The target was SsrA-binding protein from Cytophaga hutchinsonii.

Target sequence: MSTKEIVKNVNIKNKKASFEYEFLEKYEAGIVLKGTEIKAIRMSKASISEAYCLFDNEELWIKNMNISSYDKGSFYNHDPLSARKLLLRKAELKKLFMHSKEKGLTIIALRLFTNERGYAKIEIALAKGKKLYDKRESIKSKDNEREMQRIRI

Starting minibinder sequence: ESRVLRLMREMKGLVANQDVDDPDIARQAARVMIEGLEKNGVSAREAAENASEVLRDDPGLLRAFLDLLQ

A model of the two together, with the target as the first chain:
């Protein structure tokens, strides 16, 4: 009998995003990746906590997405912080481009994951920053949860 | 296998995880390939001459690739 299970999805979340932003619309995008980058993502060796998206020449890019080196010092590796192009349908790109010009809106990364076909995908959101008072309430709530978990036995 | 064919297969590898049945995605994937080929000194003519061999299994991608090269 095989121990093969359903392929486990990698699911790397930007936990800070809900603290800092109100999400208006979410999109799923493809990511142009090197083979070493896909391998690292499948090992969950990536972080999107500092990632953000911006348009350059009408193309959407994700920046500050850290994908760890597969083998430190190898010349087959990738730059962990290189900018990476996102692929979306034309209608989605058009909508995002128009909204990216509105004041107070930004495009942030919510979740880096693998789908059932094994393709690395990123969930992004059109978002606006939360007010300072809302931010303070979120910090207080999250701090309480972390404190309780640390002292839990 | 020629240098051009090797480079074209390498560029196709960058977009291997994309849904190129969608025309919008195919166009963007083709642009990624063309930009990479240009950086490596492959001319539009060289790319077009070798496209059918490399992209024969992905007709949407092949179509978008040739359209962008003209």
């Amino acid at each position: 009998m095989s121990t093969k299970e359903i392929v486990k999805n990698v699911n790397i979340k930007n936990k800070k995003a809900s603290f800092e932003y109100e999400f208006l619309e979410k999109y799923e995008a493809g990511i142009v990746l090197k083979g070493t980058e896909i391998k690292a993502i499948r090992m969950s060796k990536a972080s999107i906590s500092e990632a953000y998206c911006l348009f350059d020449n009408e193309e959407l890019w994700i920046k500050n997405m850290n994908i760890s080196s597969y083998d430190k010092g190898s010349f087959y590796n990738h730059d962990p912080l290189s900018a990476r192009k996102l692929l979306l349908r034309k209608a989605e790109l058009k909508k995002l481009f128009m909204h990216s010009k509105e004041k107070g809106l930004t495009i942030i990364a919510l979740r880096l994951f693998t789908n059932e076909r094994g393709y690395a995908k990123i969930e992004i959101a059109l978002a606006k920053g939360k007010k300072l008072y809302d931010k303070r309430e979120s910090i207080k709530s999250k701090d309480n949860e972390r404190e309780m978990q640390r002292i839990r036995i | 296998e020629s240098r051009v064919l090797r480079l074209m297969r390498e560029m196709k590898g960058l977009v291997a995880n994309q849904d190129v049945d969608d025309p919008d995605i195919a166009r963007q994937a083709a642009r990624v390939m063309i930009e990479g080929l240009e950086k490596n000194g492959v001319s539009a003519r060289e790319a077009a001459e070798n496209a059918s061999e490399v992209l024969r299994d992905d007709p949407g991608l092949l179509r978008a690739f040739l359209d962008l090269l003209q």

Every structure and every effect on binding described here came from computational prediction, not from measurement.

## Variant 1: Q18V

Gln18, in the loop between the binder's first two helices, hydrogen-bonded to the backbone of target Ile31 and lay against target Leu87. With Q18V, the modelled interface improved greatly, and this variant became the working design.

Val18 kept the Leu87 contact. Neighboring binder Asn17 took over the bond to Ile31 and also nestled against target Ala120, bonding to its backbone. A compact hydrophobic side chain probably suited the leucine while letting Asn17 do the polar work.

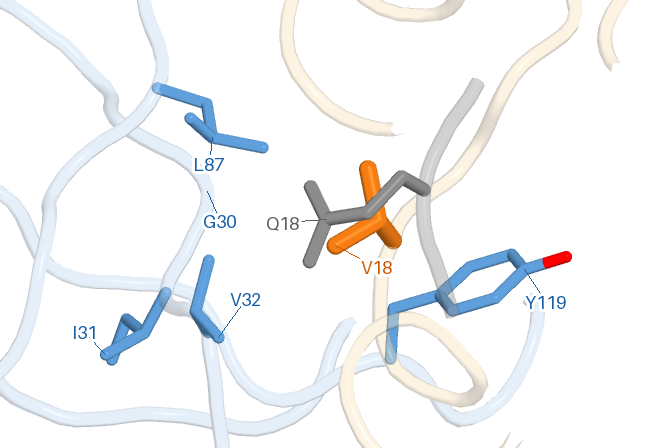
Q18V near target Ile31, Leu87 and Tyr119, with the old side chain in gray, the new one in orange and target residues in blue. These views use one predicted model apiece and draw its polar contacts as dashes; only those that persist from model to model count as bonds in the text.

## Variant 2: A16H, D22T, D24L

In the binder loop, Ala16 grazed target Tyr119, and Asp22 rested against target Arg89 in a salt bridge. Asp24, in helix 2, contacted Arg89 and Lys90 and hydrogen-bonded to the Lys90 backbone. Replacing all three was predicted to be very harmful.

The binder could no longer be placed reliably. Removing two acids beside a basic patch was a plausible cause, though the replacements were not tested separately.

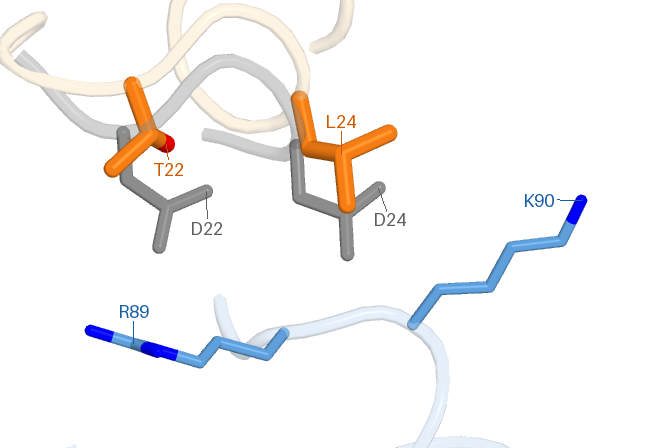
D24L and D22T beside target Arg89 and Lys90.

## Variant 3: G13K, L14G, A16M

At the end of binder helix 1, Gly13 brushed target Leu33 and Leu14 leaned on target Lys34, while nearby Ala16 just reached Tyr119. The modelled interaction became far weaker.

Lys13 and Met16 made only marginal contacts. Gly14 formed a backbone hydrogen bond with Leu33 but had no side chain to cover Lys34. Binder Val18 gained contact with target Gly30, yet binder Asp19 and Asp21 lost their salt bridges to target Arg117, and Asp19 left Tyr119. Together, the replacements seemed to have disturbed the loop.

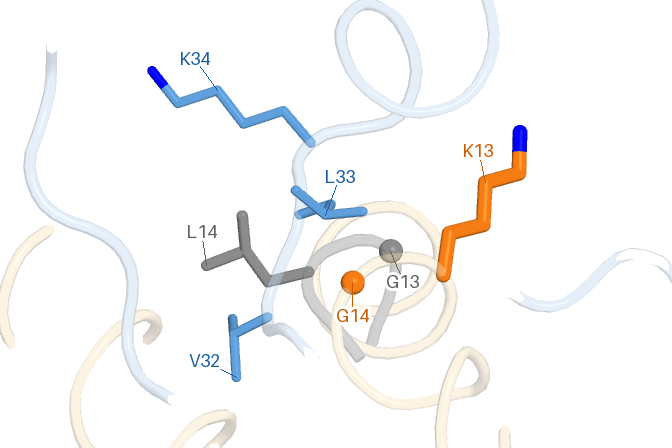
L14G and G13K beside target Val32, Leu33 and Lys34.

## Variant 4: K12A

Lys12, in binder helix 1, had no consistent contact with the target. K12A was predicted to be harmless, but offered no clear gain and was not kept.

Ala12 also stayed clear of the target, which probably explained the tolerance. A new hydrogen bond between binder Asp19 and target Asn115 made no evident difference.

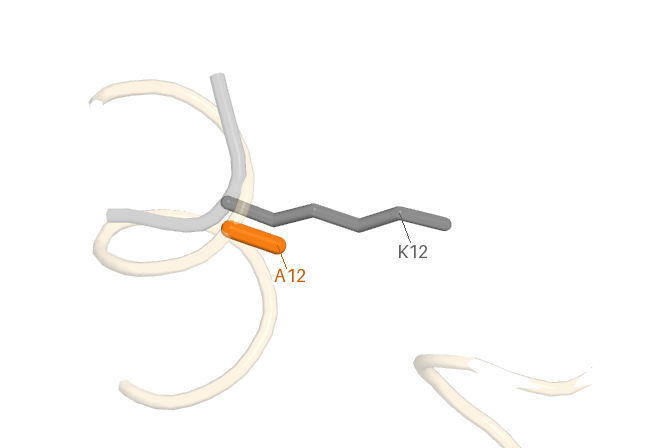
K12A, with no target residue near enough to draw.

## Variant 5: L14F, D22E, R31I

Binder Leu14 lay against Lys34, Asp22 paired with Arg89, and Arg31 in helix 2 lightly touched target Glu59. Here the modelled interface deteriorated sharply.

Phe14 still covered Lys34, but Glu22 only skimmed Arg89, and Ile31 of the binder made no lasting contact. The lost salt bridge was a likely contributor, although the other replacements could have shared the blame.

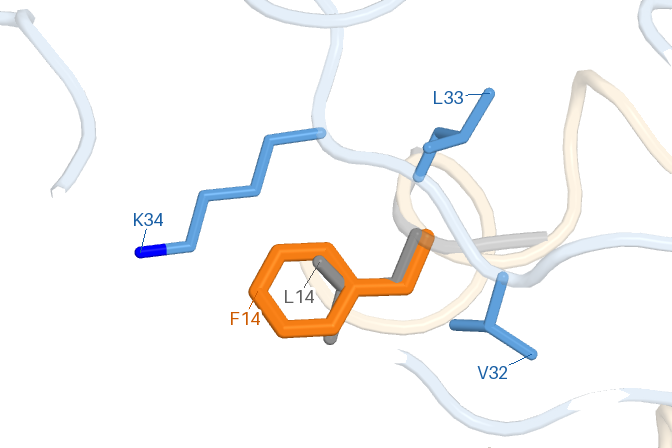
L14F beside target Val32, Leu33 and Lys34.

## Variant 6: M11Q

Met11 sat in binder helix 1 without engaging the target. M11Q left the modelled interaction essentially unchanged, so the working design stayed as it was.

Gln11 made no steady contact either, suggesting that the target was largely indifferent to this position.

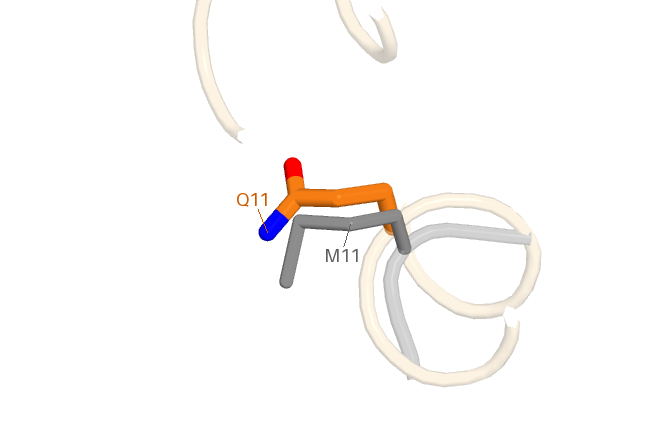
M11Q, with no target residue within drawing distance.

## Variant 7: A29I

Ala29, in binder helix 2, was at the edge of contact with target Leu87. A29I was predicted to be strongly harmful.

Ile29 touched Leu87 just as faintly, so the contacts did not explain the result. The bulkier, beta-branched side chain may have fitted poorly within the binder's own fold.

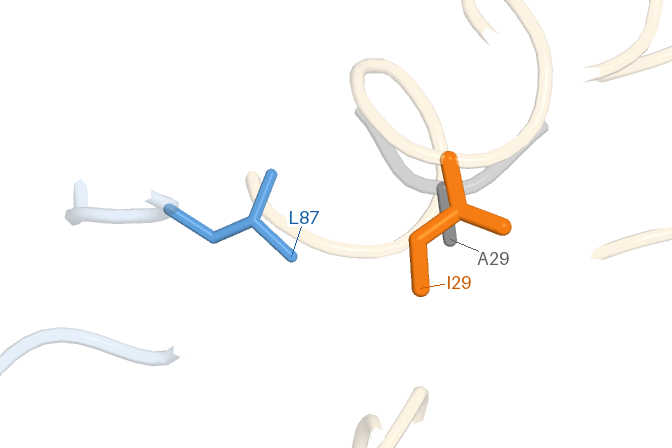
A29I next to target Leu87.

## Variant 8: D24P, R31Y

Both replacements fell in binder helix 2, where Asp24 held the Lys90 backbone and lay against Arg89, and Arg31 grazed Glu59. The modelled interface deteriorated severely, and no dependable binding arrangement emerged.

Proline lacks both a backbone NH and a polar side chain, so it may have disrupted the hydrogen bonding to Lys90. An effect of Tyr31 could not be excluded.

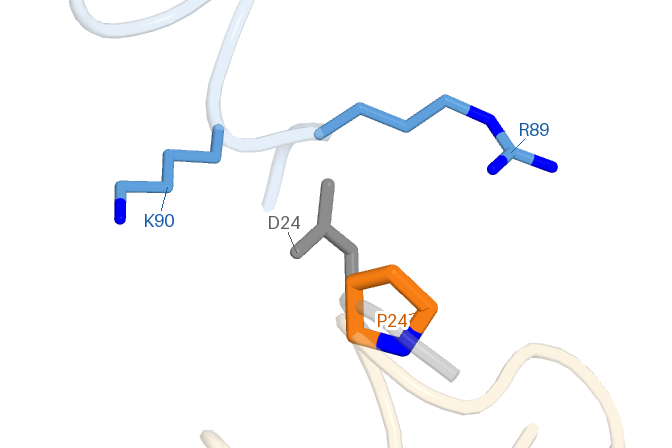
D24P beside target Arg89 and Lys90.

## Variant 9: K12A, V20L, D24Q

Binder Lys12 and the loop residue Val20 had no regular target partners, whereas Asp24 contacted Arg89 and Lys90. The modelled interaction got stronger, and all three replacements entered the working design.

Ala12 and Leu20 remained off the interface. Gln24 kept the Arg89 contact and the bond to the Lys90 backbone, but no longer pressed against Lys90. Elsewhere, binder Asp19 bonded to Asn115 and binder Glu35 formed a salt bridge with target Lys85, while Asn17 released Ile31. Since K12A alone had been neutral, the gain probably involved one or both of the others.

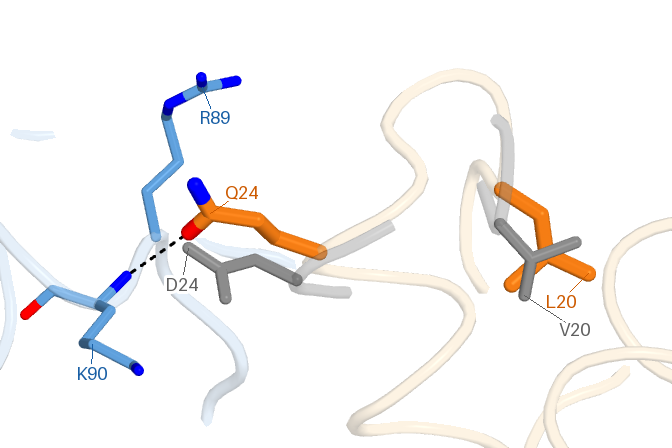
D24Q and V20L, with target Arg89 and Lys90.

## Variant 10: D22E

Binder Asp22 both lay against Arg89 and paired with its charge. Lengthening it by one methylene weakened the modelled interaction.

Glu22 retained the salt bridge but lost the close packing. Charge alone was apparently insufficient, and the shorter aspartate probably held the loop at a better distance from the arginine.

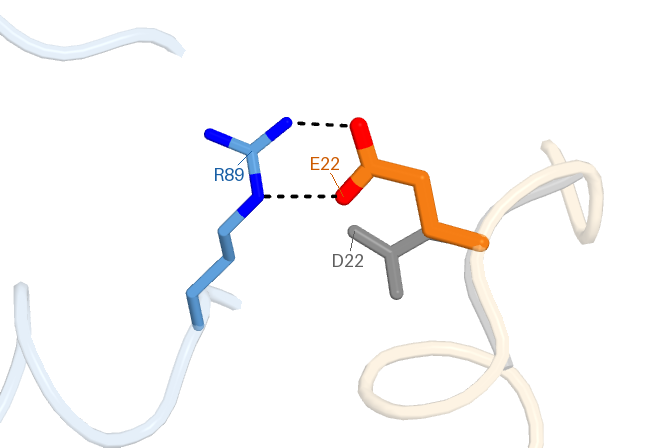
D22E beside target Arg89.

## Variant 11: M11Q, G60K

Neither Met11 in binder helix 1 nor Gly60 in helix 4 had a stable target contact. This pair was predicted to be helpful and was carried forward.

The new residues also stayed off the target, leaving the gain unexplained by contacts. Lysine favors helices more than glycine does and might have steadied the fold. M11Q had been neutral in an earlier background, but G60K was never tested alone.

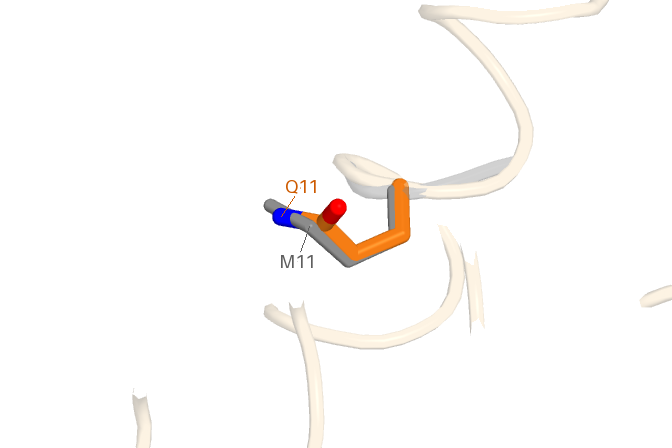
M11Q, shown without target residues because none lay close enough.

## Variant 12: Q24D

Binder Gln24 rested on Arg89 and hydrogen-bonded to the Lys90 backbone. When aspartate was restored, the modelled interface deteriorated.

Asp24 made the same contacts, so these offered no explanation. The reversal did isolate a predicted preference for glutamine, despite the positive charges nearby. Its longer, neutral side chain may have sat more comfortably against the target backbone.

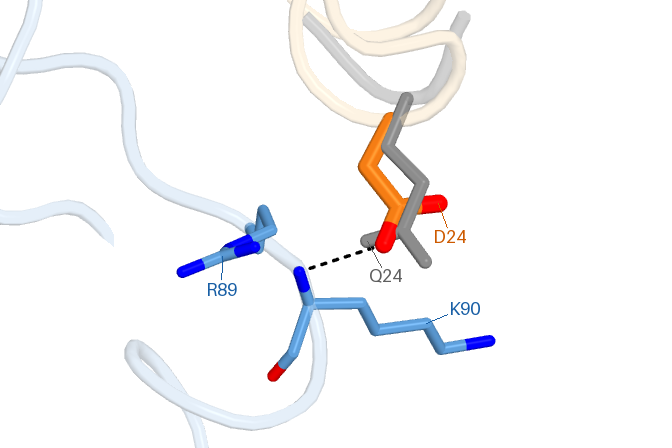
Q24D beside target Arg89 and Lys90.

## Variant 13: A12K, D22E, Q24D

Binder Ala12 was away from the target, Asp22 paired with Arg89, and Gln24 touched Arg89 and the Lys90 backbone. The combined replacements made the modelled interaction much weaker.

Lys12 found no partner, and Glu22 lay against Arg89 without a salt bridge. Asp24 kept the backbone bond and added packing with Lys90, while Asn17 gained a bond to the Ala120 backbone. D22E and Q24D had each been unfavorable alone, and their costs probably accumulated.

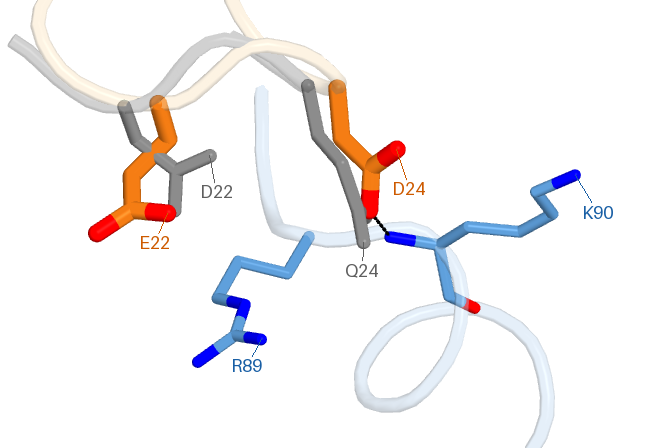
Q24D and D22E beside target Arg89 and Lys90.

## Variant 14: Q28I

Gln28, in binder helix 2, hydrogen-bonded to the backbone of target Leu88. The modelled interface deteriorated markedly with Q28I.

Ile28 lay against Leu87 but could not make that bond. Binder Ile25 lost Leu87, binder Val32 lost Lys85, and Asn17 traded its bond to target Arg42 for contacts with Ala120. The glutamine had probably fixed the helix in position in a way that hydrophobic contact could not.

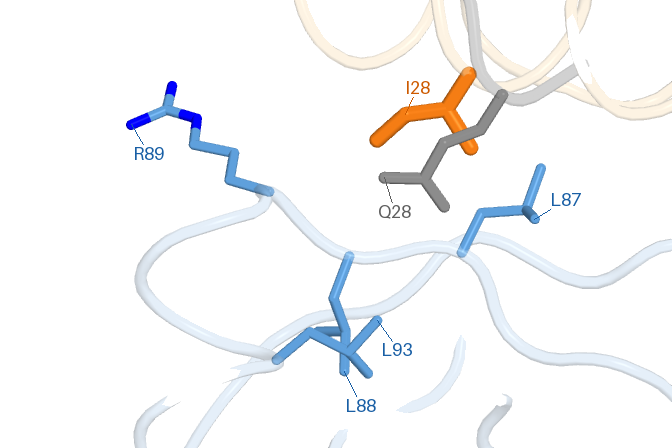
Q28I among target Leu87, Leu88, Arg89 and Leu93.

## Variant 15: D19E

Asp19, in the binder loop, hydrogen-bonded to Asn115, formed a salt bridge with Arg117 and lay against Tyr119. The modelled interaction was about as strong with D19E, which was not adopted.

Glu19 preserved these contacts and added a salt bridge to target Lys121. This site seemed to accept either acid, and the extra pairing may have been too exposed to water to add much.

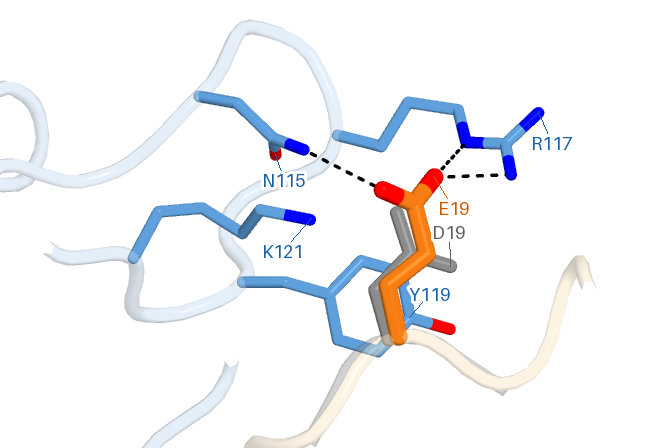
D19E among target Asn115, Arg117, Tyr119 and Lys121.

## Variant 16: I25G

Ile25, in binder helix 2, nestled against target Leu87 and Leu88. For I25G, the prediction was substantial harm.

Gly25 made no steady contact, and the binder shifted. Asn17 gained contacts with Ile31, Leu33 and Ala120 but lost Arg42, while the bonds from Leu14 to Leu33 and from Asp19 to Asn115 disappeared. Ile25 had likely served as a hydrophobic anchor, and glycine may also have loosened the helix.

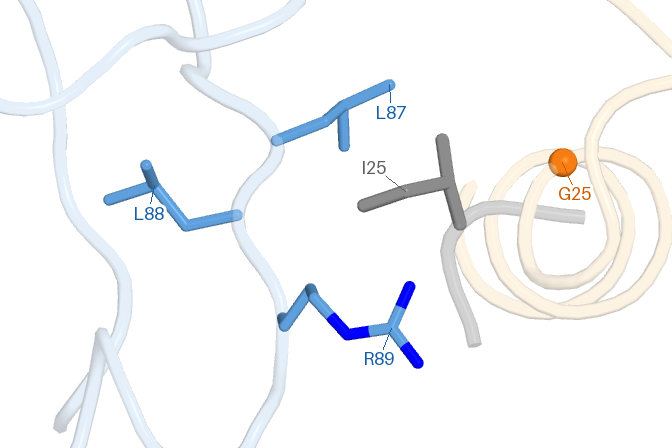
I25G beside target Leu87, Leu88 and Arg89.

## The final design and the target's preferences

Variant 11 was the best overall, carrying M11Q, K12A, Q18V, V20L, D24Q and G60K. Its modelled interface was confidently predicted and greatly improved over the starting one.

Final sequence: ESRVLRLMREQAGLVANVDLDDPQIARQAARVMIEGLEKNGVSAREAAENASEVLRDDPKLLRAFLDLLQ

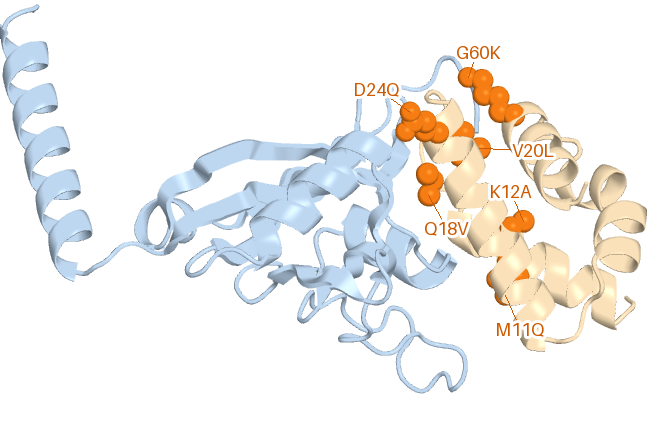
The final complex, with the target in pale blue, the binder in pale orange and side chains that differ from the start as orange spheres.

The predictions favored hydrophobic binder residues around target Leu87: a compact Val18, and Ile25 reaching Leu88 as well. Beside them, they favored glutamines at binder positions 24 and 28, bonding to the backbone of target Lys90 and Leu88. Target Arg89 was best matched by the short Asp22, whereas either acid at position 19 suited Arg117.

Other contacts in the final model were not tested individually. Binder Leu14 met Leu33 and Lys34, Asn17 engaged Ile38, Arg42 and Ala120, and Asp21 lay against Arg117. Binder Val32 touched target Val32 and Lys85, and Glu35 paired with Lys85 despite the like charge of nearby target Glu59.

The predictions disfavored lengthening Asp22, returning position 24 to aspartate, stripping the side chain from Ile25, making Gln28 hydrophobic, or enlarging Ala29 to isoleucine.